Q: The target is the MalT-like TPR region domain-containing protein from Actinomycetes: MLDEMQREATELFQAGEYTHALAEFSVLREIRARREGPYSLMCLCNLHDVIRCLVHLGKWEACEPLCRDLLAKYMFTHGPTDPDTVDVVGHMATTLSGLGRHTEAAELYGRTADALAAAGQHRKALVMRDAAAAALAGAPTARP
The starting binder is a 75-residue minibinder: MDEFASDEGPRSSREIRERLEAALESLAERGPDLSREELAAQLAEIIERIAEAVEGDPSVDVRPFLKSIKEILER

Computed backbone of the complex, before any changes:
Amino acid sequence: MLDEMQREATELFQAGEYTHALAEFSVLREIRARREGPYSLMCLCNLHDVIRCLVHLGKWEACEPLCRDLLAKYMFTHGPTDPDTVDVVGHMATTLSGLGRHTEAAELYGRTADALAAAGQHRKALVMRDAAAAALAGAPTARP
Amino acid sequence: MDEFASDEGPRSSREIRERLEAALESLAERGPDLSREELAAQLAEIIERIAEAVEGDPSVDVRPFLKSIKEILER
Repeated sequence: MLDEMQREATELFQAGEYTHALAEFSVLREIRARREGPYSLMCLCNLHDVIRCLVHLGKWEACEPLCRDLLAKYMFTHGPTDPDTVDVVGHMATTLSGLGRHTEAAELYGRTADALAAAGQHRKALVMRDAAAAALAGAPTARP
Repeated sequence: MDEFASDEGPRSSREIRERLEAALESLAERGPDLSREELAAQLAEIIERIAEAVEGDPSVDVRPFLKSIKEILER
């Protein structure tokens, strides 16, 4: 059941059916939290999937606490420079900007840039600094 | 053996499904009177109950709930 649900939800997400995918990923996340624990890889992956859906749907108030929770967990399990952690930083910054909290989005990007630079990932750190500047300008990325 | 399995298994699973469906139906009807925050919290509680039901009986079919959850989330 869980593997079939995961495949179906992923197909729905790829088709742009974000509300339907959100419903499935929310149920999957909760089942896996109870079965495997809230820090298990699959539970964290499903929480990440829920966040992606909420960002696409513009549900910022629901998204913000989930981003905060996942980011804290990824900081513990993966560290600050892991691609999954950096991806959630992007989702949280987008969410904060959607809530009008642009200074907080820029600060989050700035802290991520500092962590990447300390790890020697200077090109990625520059990308994050550019994102911080864009957040202060109140401009989303125009490229996608 | 078969009295135990017949009465408890299918009937217990149907009863759980019916209660969860009723909870979702009630939430959908009350939804316009709730703040978005209250609606989200009550929906999250029902999803936790769904997960608890699946933990207790892995054969519980969650697909009927997904349609109702989707409709609530669309509001």
Structures and outcomes alike are computed: a structure prediction model's view of the interface, not a laboratory measurement, decides how each substitution fares. The first step pairs Ile47 to Ala with Leu73 to Ser. Does that make the binder bind the target better?

A: No, it is predicted to bind far worse. In the parent, binder Ile47 on helix 2 sits against the target's Ser26, Val27 and Glu30. Binder Leu73, near the end of helix 3, covers the target's Leu22 and Ala23, and its backbone hydrogen-bonds to the target's Lys59. With both changed, the model no longer places the binder with confidence, so there are no new contacts to read. The likely reason is lost greasy surface, since both replacements are small and serine is also polar. The pair can't say which change matters more. The parent stays as it was.

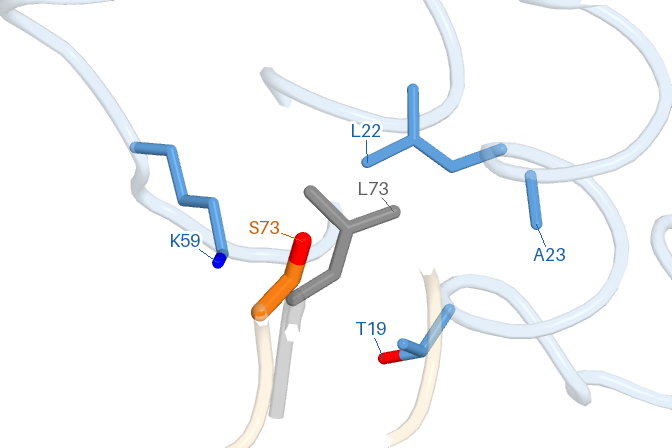
Leu73 to Ser, with the old side chain in gray, the new one in orange and the target's Thr19, Leu22, Ala23 and Lys59 in blue; the variant is laid onto the parent's pose. In every panel, a dashed line is a polar contact in that particular model; only those that persist from model to model count as bonds in the text.

Q: Next come Asp7 to Pro, in a loop, and Arg36 to Lys, on helix 2. Would swapping the parent for this variant improve the design?

A: Yes, a predicted improvement, and both substitutions carry forward. Neither position has a steady target contact before or after. Elsewhere, binder Ala51 now also touches the target's Arg34, and binder Val62 reaches the target's Met1. Those small gains accompany the result, but the contacts don't show how either substitution would cause it.

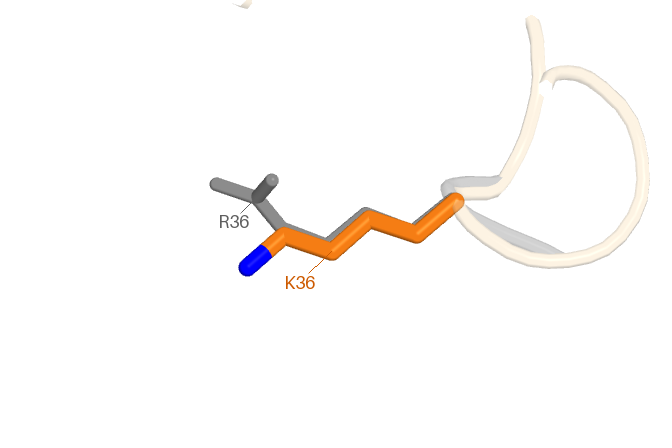
Arg36 to Lys on the binder, with no target residue close enough to be drawn.

Q: Ile69, on helix 3, rests on the target's Ala23. How does binding shift, if at all, with Ile69 to Trp?

A: It shifts sharply downward in the prediction, and the parent is kept. Isoleucine makes a compact, apolar contact with the target's small Ala23. With tryptophan there, the model loses its confident placement of the complex. This is a single substitution, so the drop belongs to it, and the probable cause is a side chain too bulky for the space.

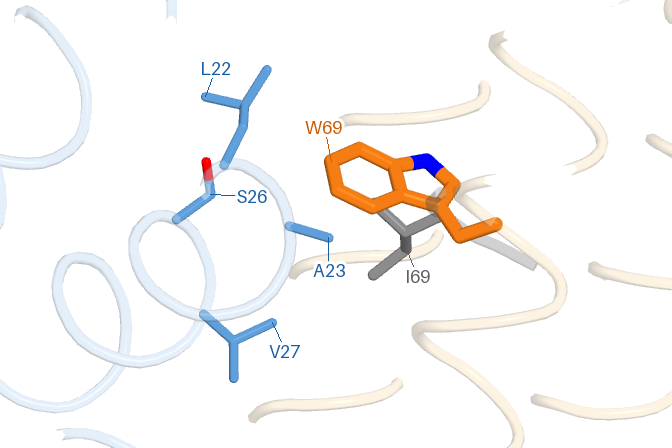
Ile69 to Trp on the binder, near the target's Leu22, Ala23, Ser26 and Val27.

Q: Further along helix 3, Glu74 lies against the target's Thr19. Does Glu74 to Arg retain, exceed or fall short of the parent's binding?

A: It falls far short, by prediction, and is not kept. Arg74 leaves Thr19 and only grazes the target's His20. Other contacts shift too: binder Leu73 loses the target's Ala23, binder Val54 loses Met1, and the salt bridge to the target's Arg34 passes from binder Glu55 to binder Glu52. The substitution reverses the charge at this position, which may be what unsettles this end of the interface.

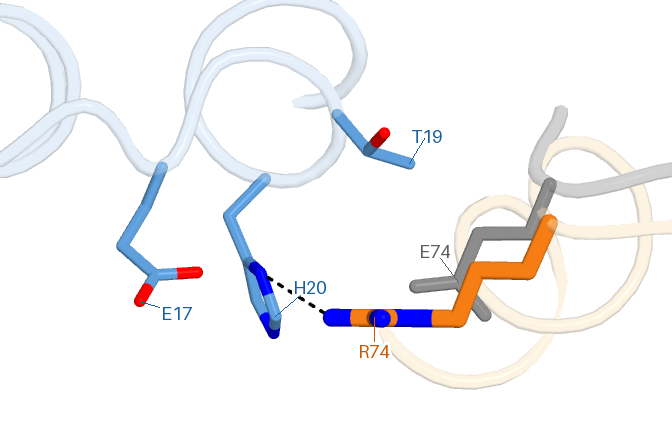
Glu74 to Arg on the binder, near the target's Glu17, Thr19 and His20.

Q: Lys70, also on helix 3, packs against the target's His20. Does Lys70 to Ala make the binder bind better?

A: Yes, predicted binding goes up, and Ala70 joins the parent. The shorter side chain still touches His20. The contact list doesn't explain the gain: binder Ala51 loses the target's Arg34 and binder Val62 loses Met1, yet the design fares better. One possibility is that a small apolar residue suits this spot better than a long charged one.

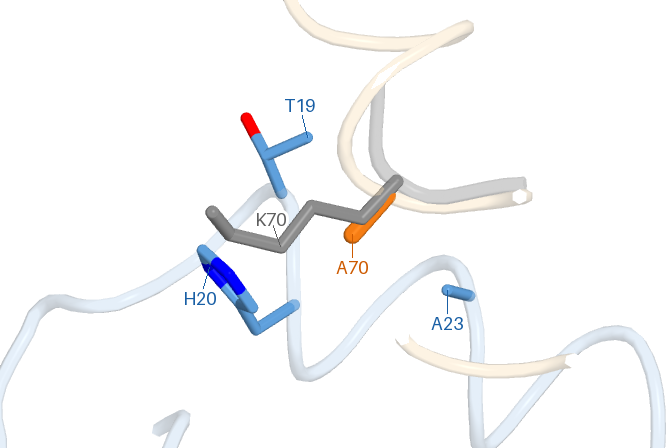
Lys70 to Ala on the binder, near the target's Thr19, His20 and Ala23.

Q: The next step makes two tyrosines: Ala51 to Tyr on helix 2 and Glu74 to Tyr on helix 3. Would this variant be an improvement on the parent?

A: No, a large predicted setback. Binder Ala51 nestles against the target's Glu30 and Ile31, and binder Glu74 against Thr19. With both replaced, the model can't settle on a binding arrangement. Tyrosine is far larger than alanine, so crowding at position 51 is a fair suspicion, but the pair doesn't separate the two effects. The parent is unchanged.

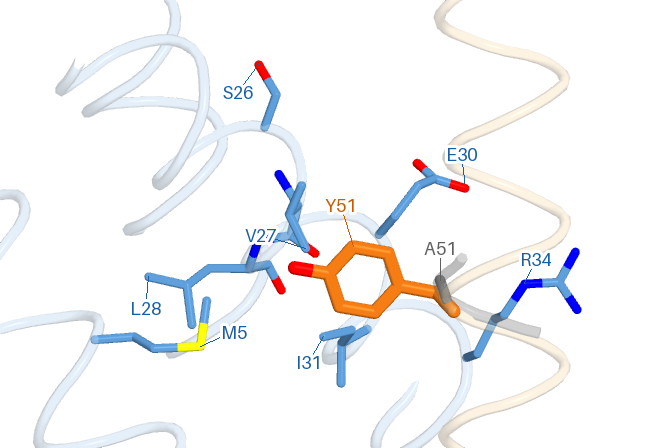
Ala51 to Tyr, laid onto the parent's pose, near the target's Met5, Ser26, Val27, Leu28, Glu30, Ile31 and Arg34.

Q: Now Ala51 to Trp is paired with Leu66 to Arg. Leu66, on helix 3, covers the target's Glu24 and Val27. How does binding shift, if at all?

A: It is predicted to shift sharply downward, and the parent remains. Again no trustworthy placement emerges. The pair puts a very large ring where alanine was and a charge where leucine met Val27. Either could plausibly do harm, and this step doesn't tell them apart.

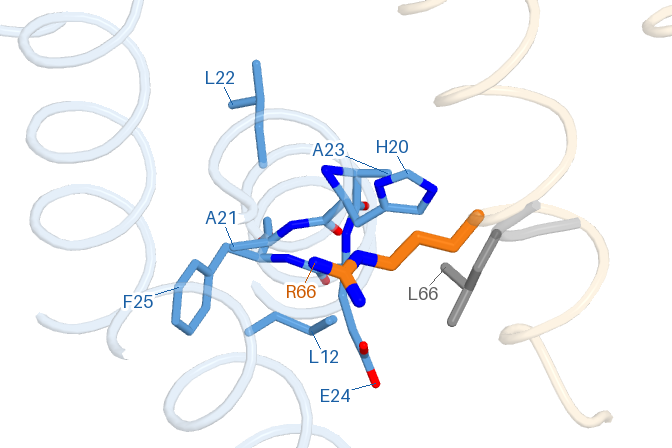
Leu66 to Arg, laid onto the parent's pose, near the target's Leu12, His20, Ala21, Leu22, Ala23, Glu24 and Phe25.

Q: Glu55, on helix 2, forms a salt bridge with the target's Arg34. Does Glu55 to Trp retain, exceed or fall short of the parent's binding?

A: It falls far short in the prediction, so Glu55 stays. Trp55 lies against the target's Arg34 and Arg35, so contact isn't missing. What is missing is the negative charge that answered Arg34, and its loss is the likeliest reason for the drop.

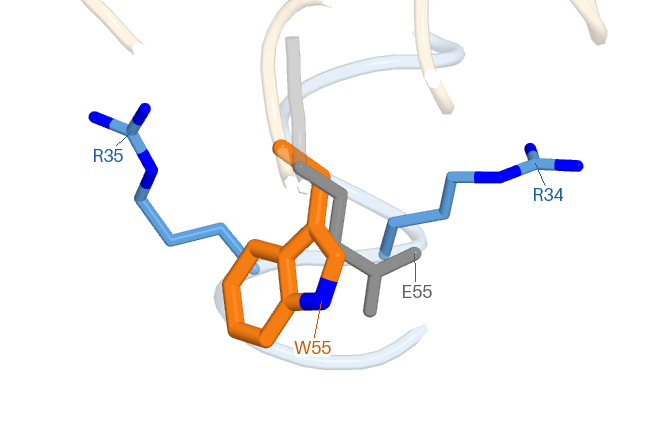
Glu55 to Trp on the binder, near the target's Arg34 and Arg35.

Q: Two lysines come next: Glu52 to Lys, on helix 2 facing the target's Arg34, and Leu73 to Lys, on helix 3. Does the pair make the binder bind better?

A: No, it is predicted to bind far worse, and neither lysine is kept. Lys52 still touches Arg34, but now positive meets positive. Lys73 keeps the target's Leu22 and loses Ala23. Charge repulsion at position 52 probably contributes, though the share owed to each substitution is unknown.

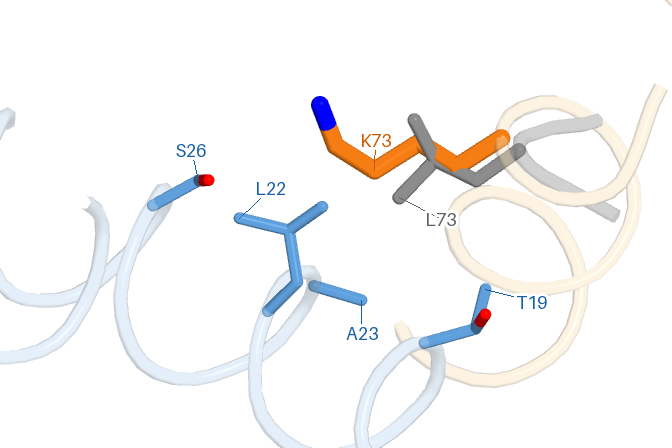
Leu73 to Lys on the binder, near the target's Thr19, Leu22, Ala23 and Ser26.

Q: Ile47 to Phe now comes with Leu73 to Asp. Would swapping the parent for this variant help?

A: No, a large setback by prediction, and the parent stands. Phe47 keeps the target's Ser26 and Val27, gains Ala23 and loses Glu30. Asp73 gives up Leu22 and Ala23 for Thr19 and a salt bridge with the target's Lys59. Other contacts rearrange as well, with binder Val62 losing Met5 and binder Ile69 losing Ala23. The new salt bridge evidently doesn't make up for the rest, perhaps because a charged group replaces an apolar one beside Leu22. The pair leaves the blame undivided.

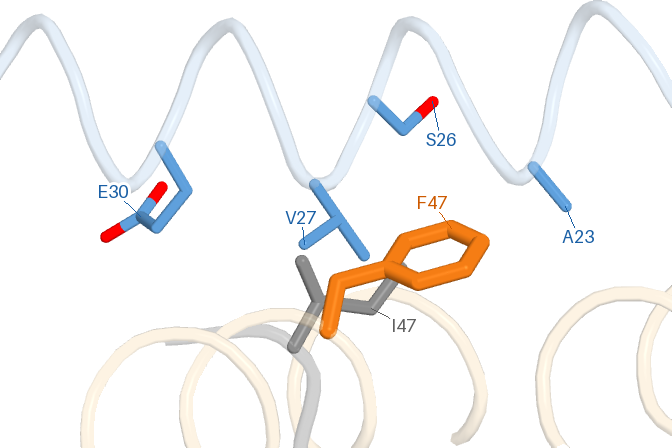
Ile47 to Phe on the binder, near the target's Ala23, Ser26, Val27 and Glu30.

Q: Back to position 69, this time with a small polar residue. How does binding shift, if at all, with Ile69 to Ser?

A: It shifts sharply downward, again as a prediction, and Ile69 is retained. Ser69 has only a marginal contact with the target's Ala23. Binder Val62 also loses Met5, and binder Glu55 trades its salt bridge with Arg34 for one with the target's Arg35. Serine probably offers too little apolar surface here.

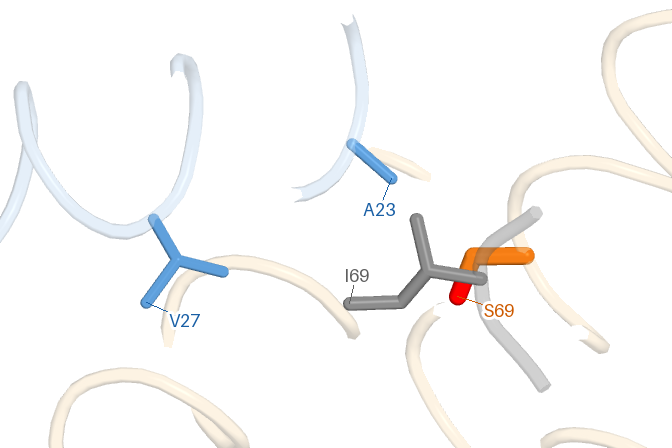
Ile69 to Ser on the binder, near the target's Ala23 and Val27.

Q: Two leucines become isoleucines: Leu20 on helix 1 and Leu66 on helix 3. Does this variant retain, exceed or fall short of the parent's binding?

A: It exceeds it, by prediction, and both substitutions carry forward. Position 20 has no steady target contact before or after. Ile66 keeps the target's Glu24 and Val27 and adds Ala23. That extra apolar contact is a reasonable explanation, but the two changes came together, so the credit can't be assigned.

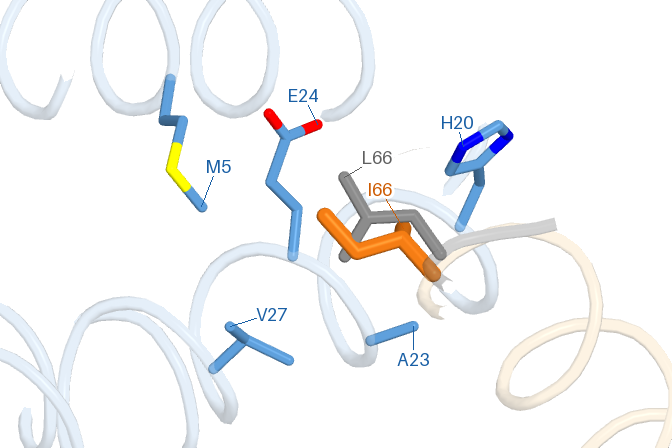
Leu66 to Ile on the binder, near the target's Met5, His20, Ala23, Glu24 and Val27.

Q: In this parent, Ala51 touches the target's Glu30, Ile31 and Arg34, while Glu48 sits close to Glu30, like charge beside like charge. Does Glu48 to Gln with Ala51 to Tyr make the binder bind better?

A: No, predicted binding is far worse, and the parent is kept. Glutamine removes the charge clash with Glu30, which might have been expected to help, yet the model finds no reliable placement for the pair. The bulk of tyrosine at position 51 is the likelier culprit, though glutamine isn't tested on its own.

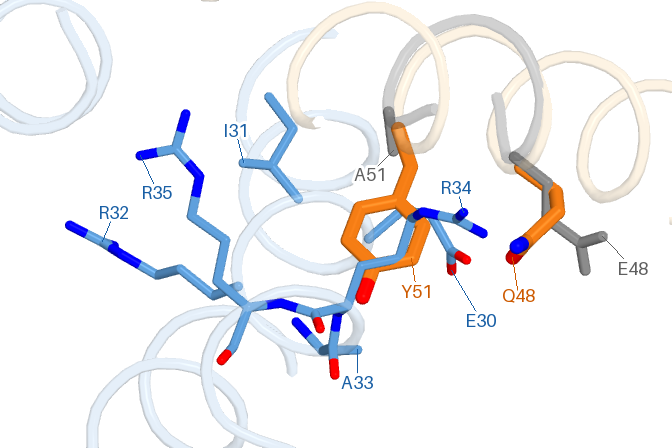
Glu48 to Gln and Ala51 to Tyr, laid onto the parent's pose, near the target's Glu30, Ile31, Arg32, Ala33, Arg34 and Arg35.

Q: Glu52 now forms a salt bridge with the target's Arg34. Would Glu52 to Pro, together with Glu74 to Lys, be an improvement?

A: No, a large predicted setback, and both glutamates stay. Pro52 still touches Arg34 but has no charge to pair with it, a likely part of the loss. Lys74 keeps its contact with the target's Thr19. Binder Val54 also loses Ile31. The two effects remain entangled.

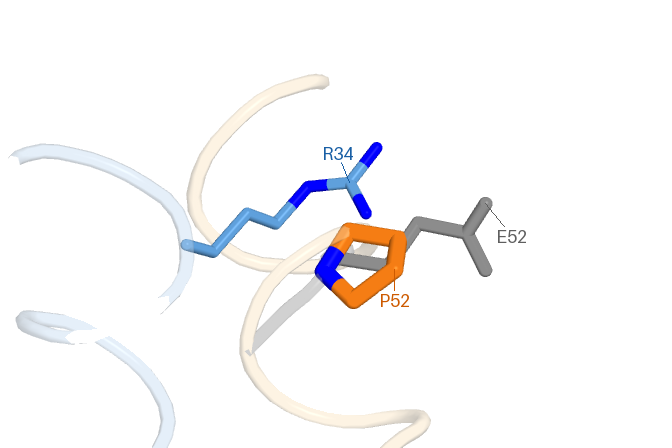
Glu52 to Pro on the binder, near the target's Arg34.

Q: Gln42 to Glu, on helix 2, joins Asp57 to Asn, in a loop. How does binding shift, if at all?

A: It doesn't shift noticeably in the prediction, and the parent is left as it is. Neither position has a steady target contact in either version, which fits the flat result.

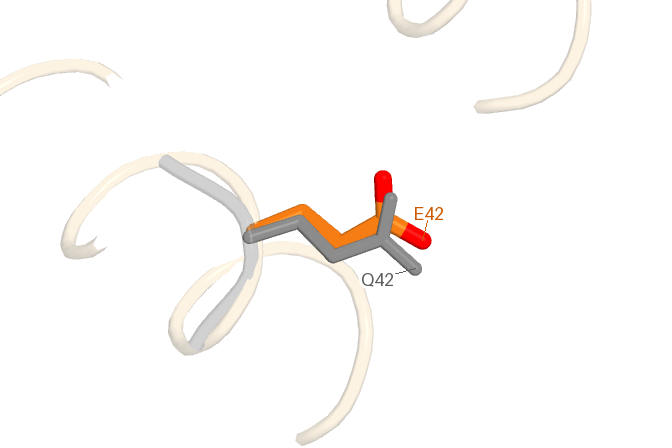
Gln42 to Glu on the binder, with no target residue close enough to be drawn.

Q: Asp57 to Asn returns, now with Gly9 to Gln on helix 1. Does the variant retain, exceed or fall short of the parent's binding?

A: It roughly retains it, as predicted, and neither substitution is adopted. Both residues lack steady target contact before and after, so little change at the interface is unsurprising.

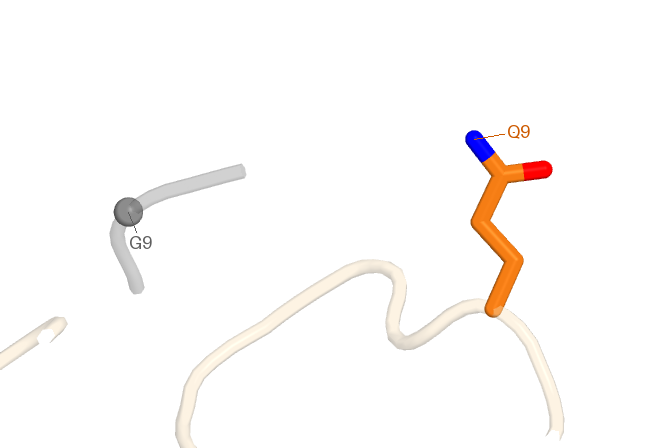
Gly9 to Gln, with the old binder laid onto the new pose and no target residue close enough to be drawn.

Q: Ile47 to Ala is tried again, this time with Leu73 to Ala. Leu73 now covers the target's Thr19 and Leu22. Does the pair make the binder bind better?

A: No, it is predicted to bind far worse, and the parent holds. Ile47 still covers the target's Ser26, Val27 and Glu30 in the parent, and with two alanines the confident placement disappears. Alanine is apolar, so shrinking the side chains seems enough to do damage, although the pair doesn't show which position suffers more.

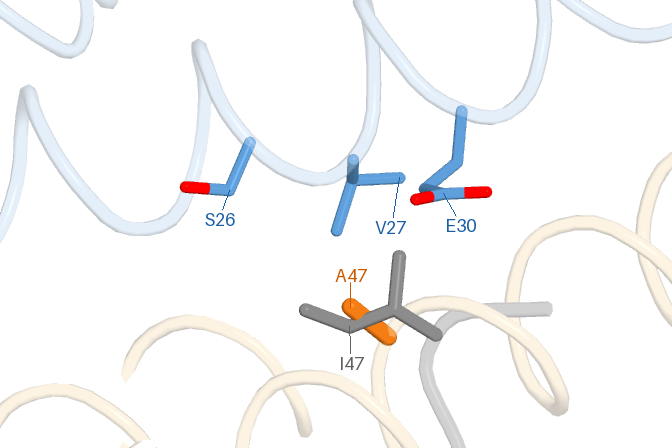
Ile47 to Ala on the binder, near the target's Ser26, Val27 and Glu30.

Q: Ala51 to Met comes alone. Would swapping the parent for this variant improve the design?

A: No, a large setback in the prediction, so Ala51 stays. Alanine's contacts with the target's Glu30, Ile31 and Arg34 give way to no dependable arrangement at all. Here nothing else changes, so the fall belongs to position 51. Methionine is apolar and flexible, which points to size as the problem.

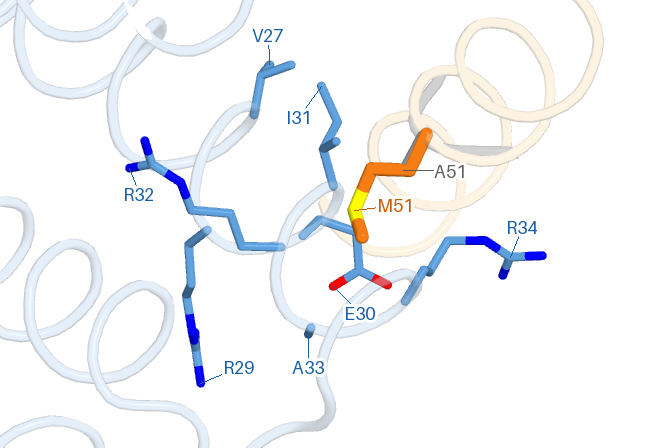
Ala51 to Met, laid onto the parent's pose, near the target's Val27, Arg29, Glu30, Ile31, Arg32, Ala33 and Arg34.

Q: Ser12 to Ala, on helix 1, is paired with Ala40 to Gly, on helix 2. How does binding shift, if at all?

A: It is predicted to stay about the same, and the parent is retained. Neither residue has a steady contact with the target in either version, so the interface gives no reason to expect much.

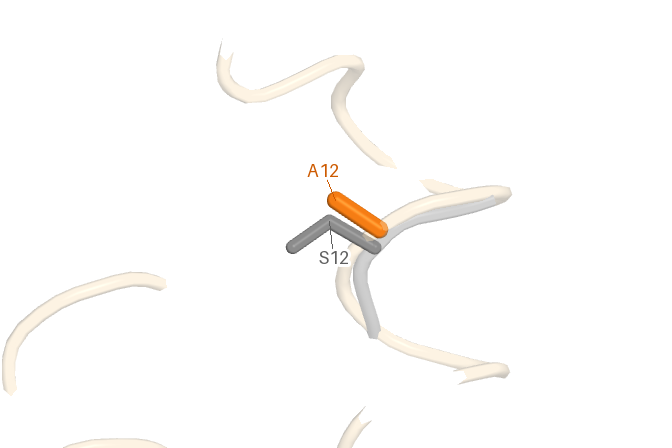
Ser12 to Ala on the binder, with no target residue close enough to be drawn.

Q: Which design is best overall, and how does it compare with the start?

A: The best is the parent carrying Asp7 to Pro, Leu20 to Ile, Arg36 to Lys, Leu66 to Ile and Lys70 to Ala. It is predicted to be far better than the starting design: MDEFASPEGPRSSREIRERIEAALESLAERGPDLSKEELAAQLAEIIERIAEAVEGDPSVDVRPFIKSIAEILER

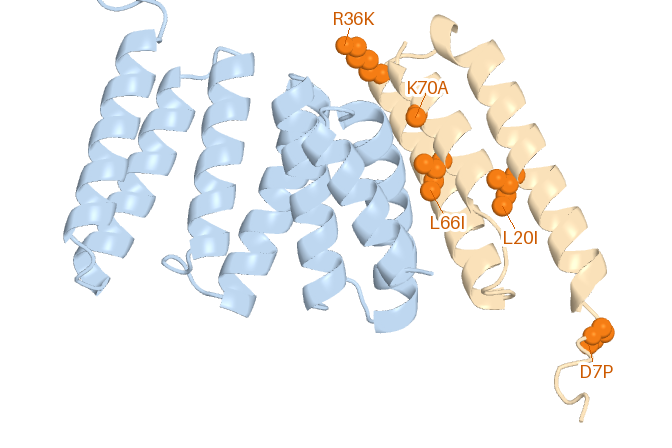
The whole final complex, with the target in pale blue, the binder in pale orange and the side chains that differ from the start as orange spheres.

Q: What, then, does this target want from a binder?

A: The predictions favor two binder helices that match an apolar strip on the target and answer its arginines. On helix 3, position 69 wants a mid-sized apolar residue against the target's Ala23: isoleucine serves, while tryptophan and serine each fail alone. Position 66 favors isoleucine or leucine, and position 70 favors alanine over lysine beside His20.

On helix 2, position 51 wants to stay small. Methionine fails alone, and tyrosine and tryptophan fail in pairs. Glu55 should keep its negative charge for the target's Arg34. Glu52 probably should too, though it was changed only alongside other residues.

Ile47 and Leu73 look like apolar anchors, but each was changed only in company, mostly with the other, so their separate weights are unknown. Glu74 is best left alone: arginine fails there by itself, and lysine and tyrosine fail in pairs.

What to avoid, then, is bulk at position 51, polar or shrunken side chains in the apolar strip, and lost or reversed charge facing Arg34. Positions away from the target are more forgiving, and some changes there accompany gains that the contacts can't explain.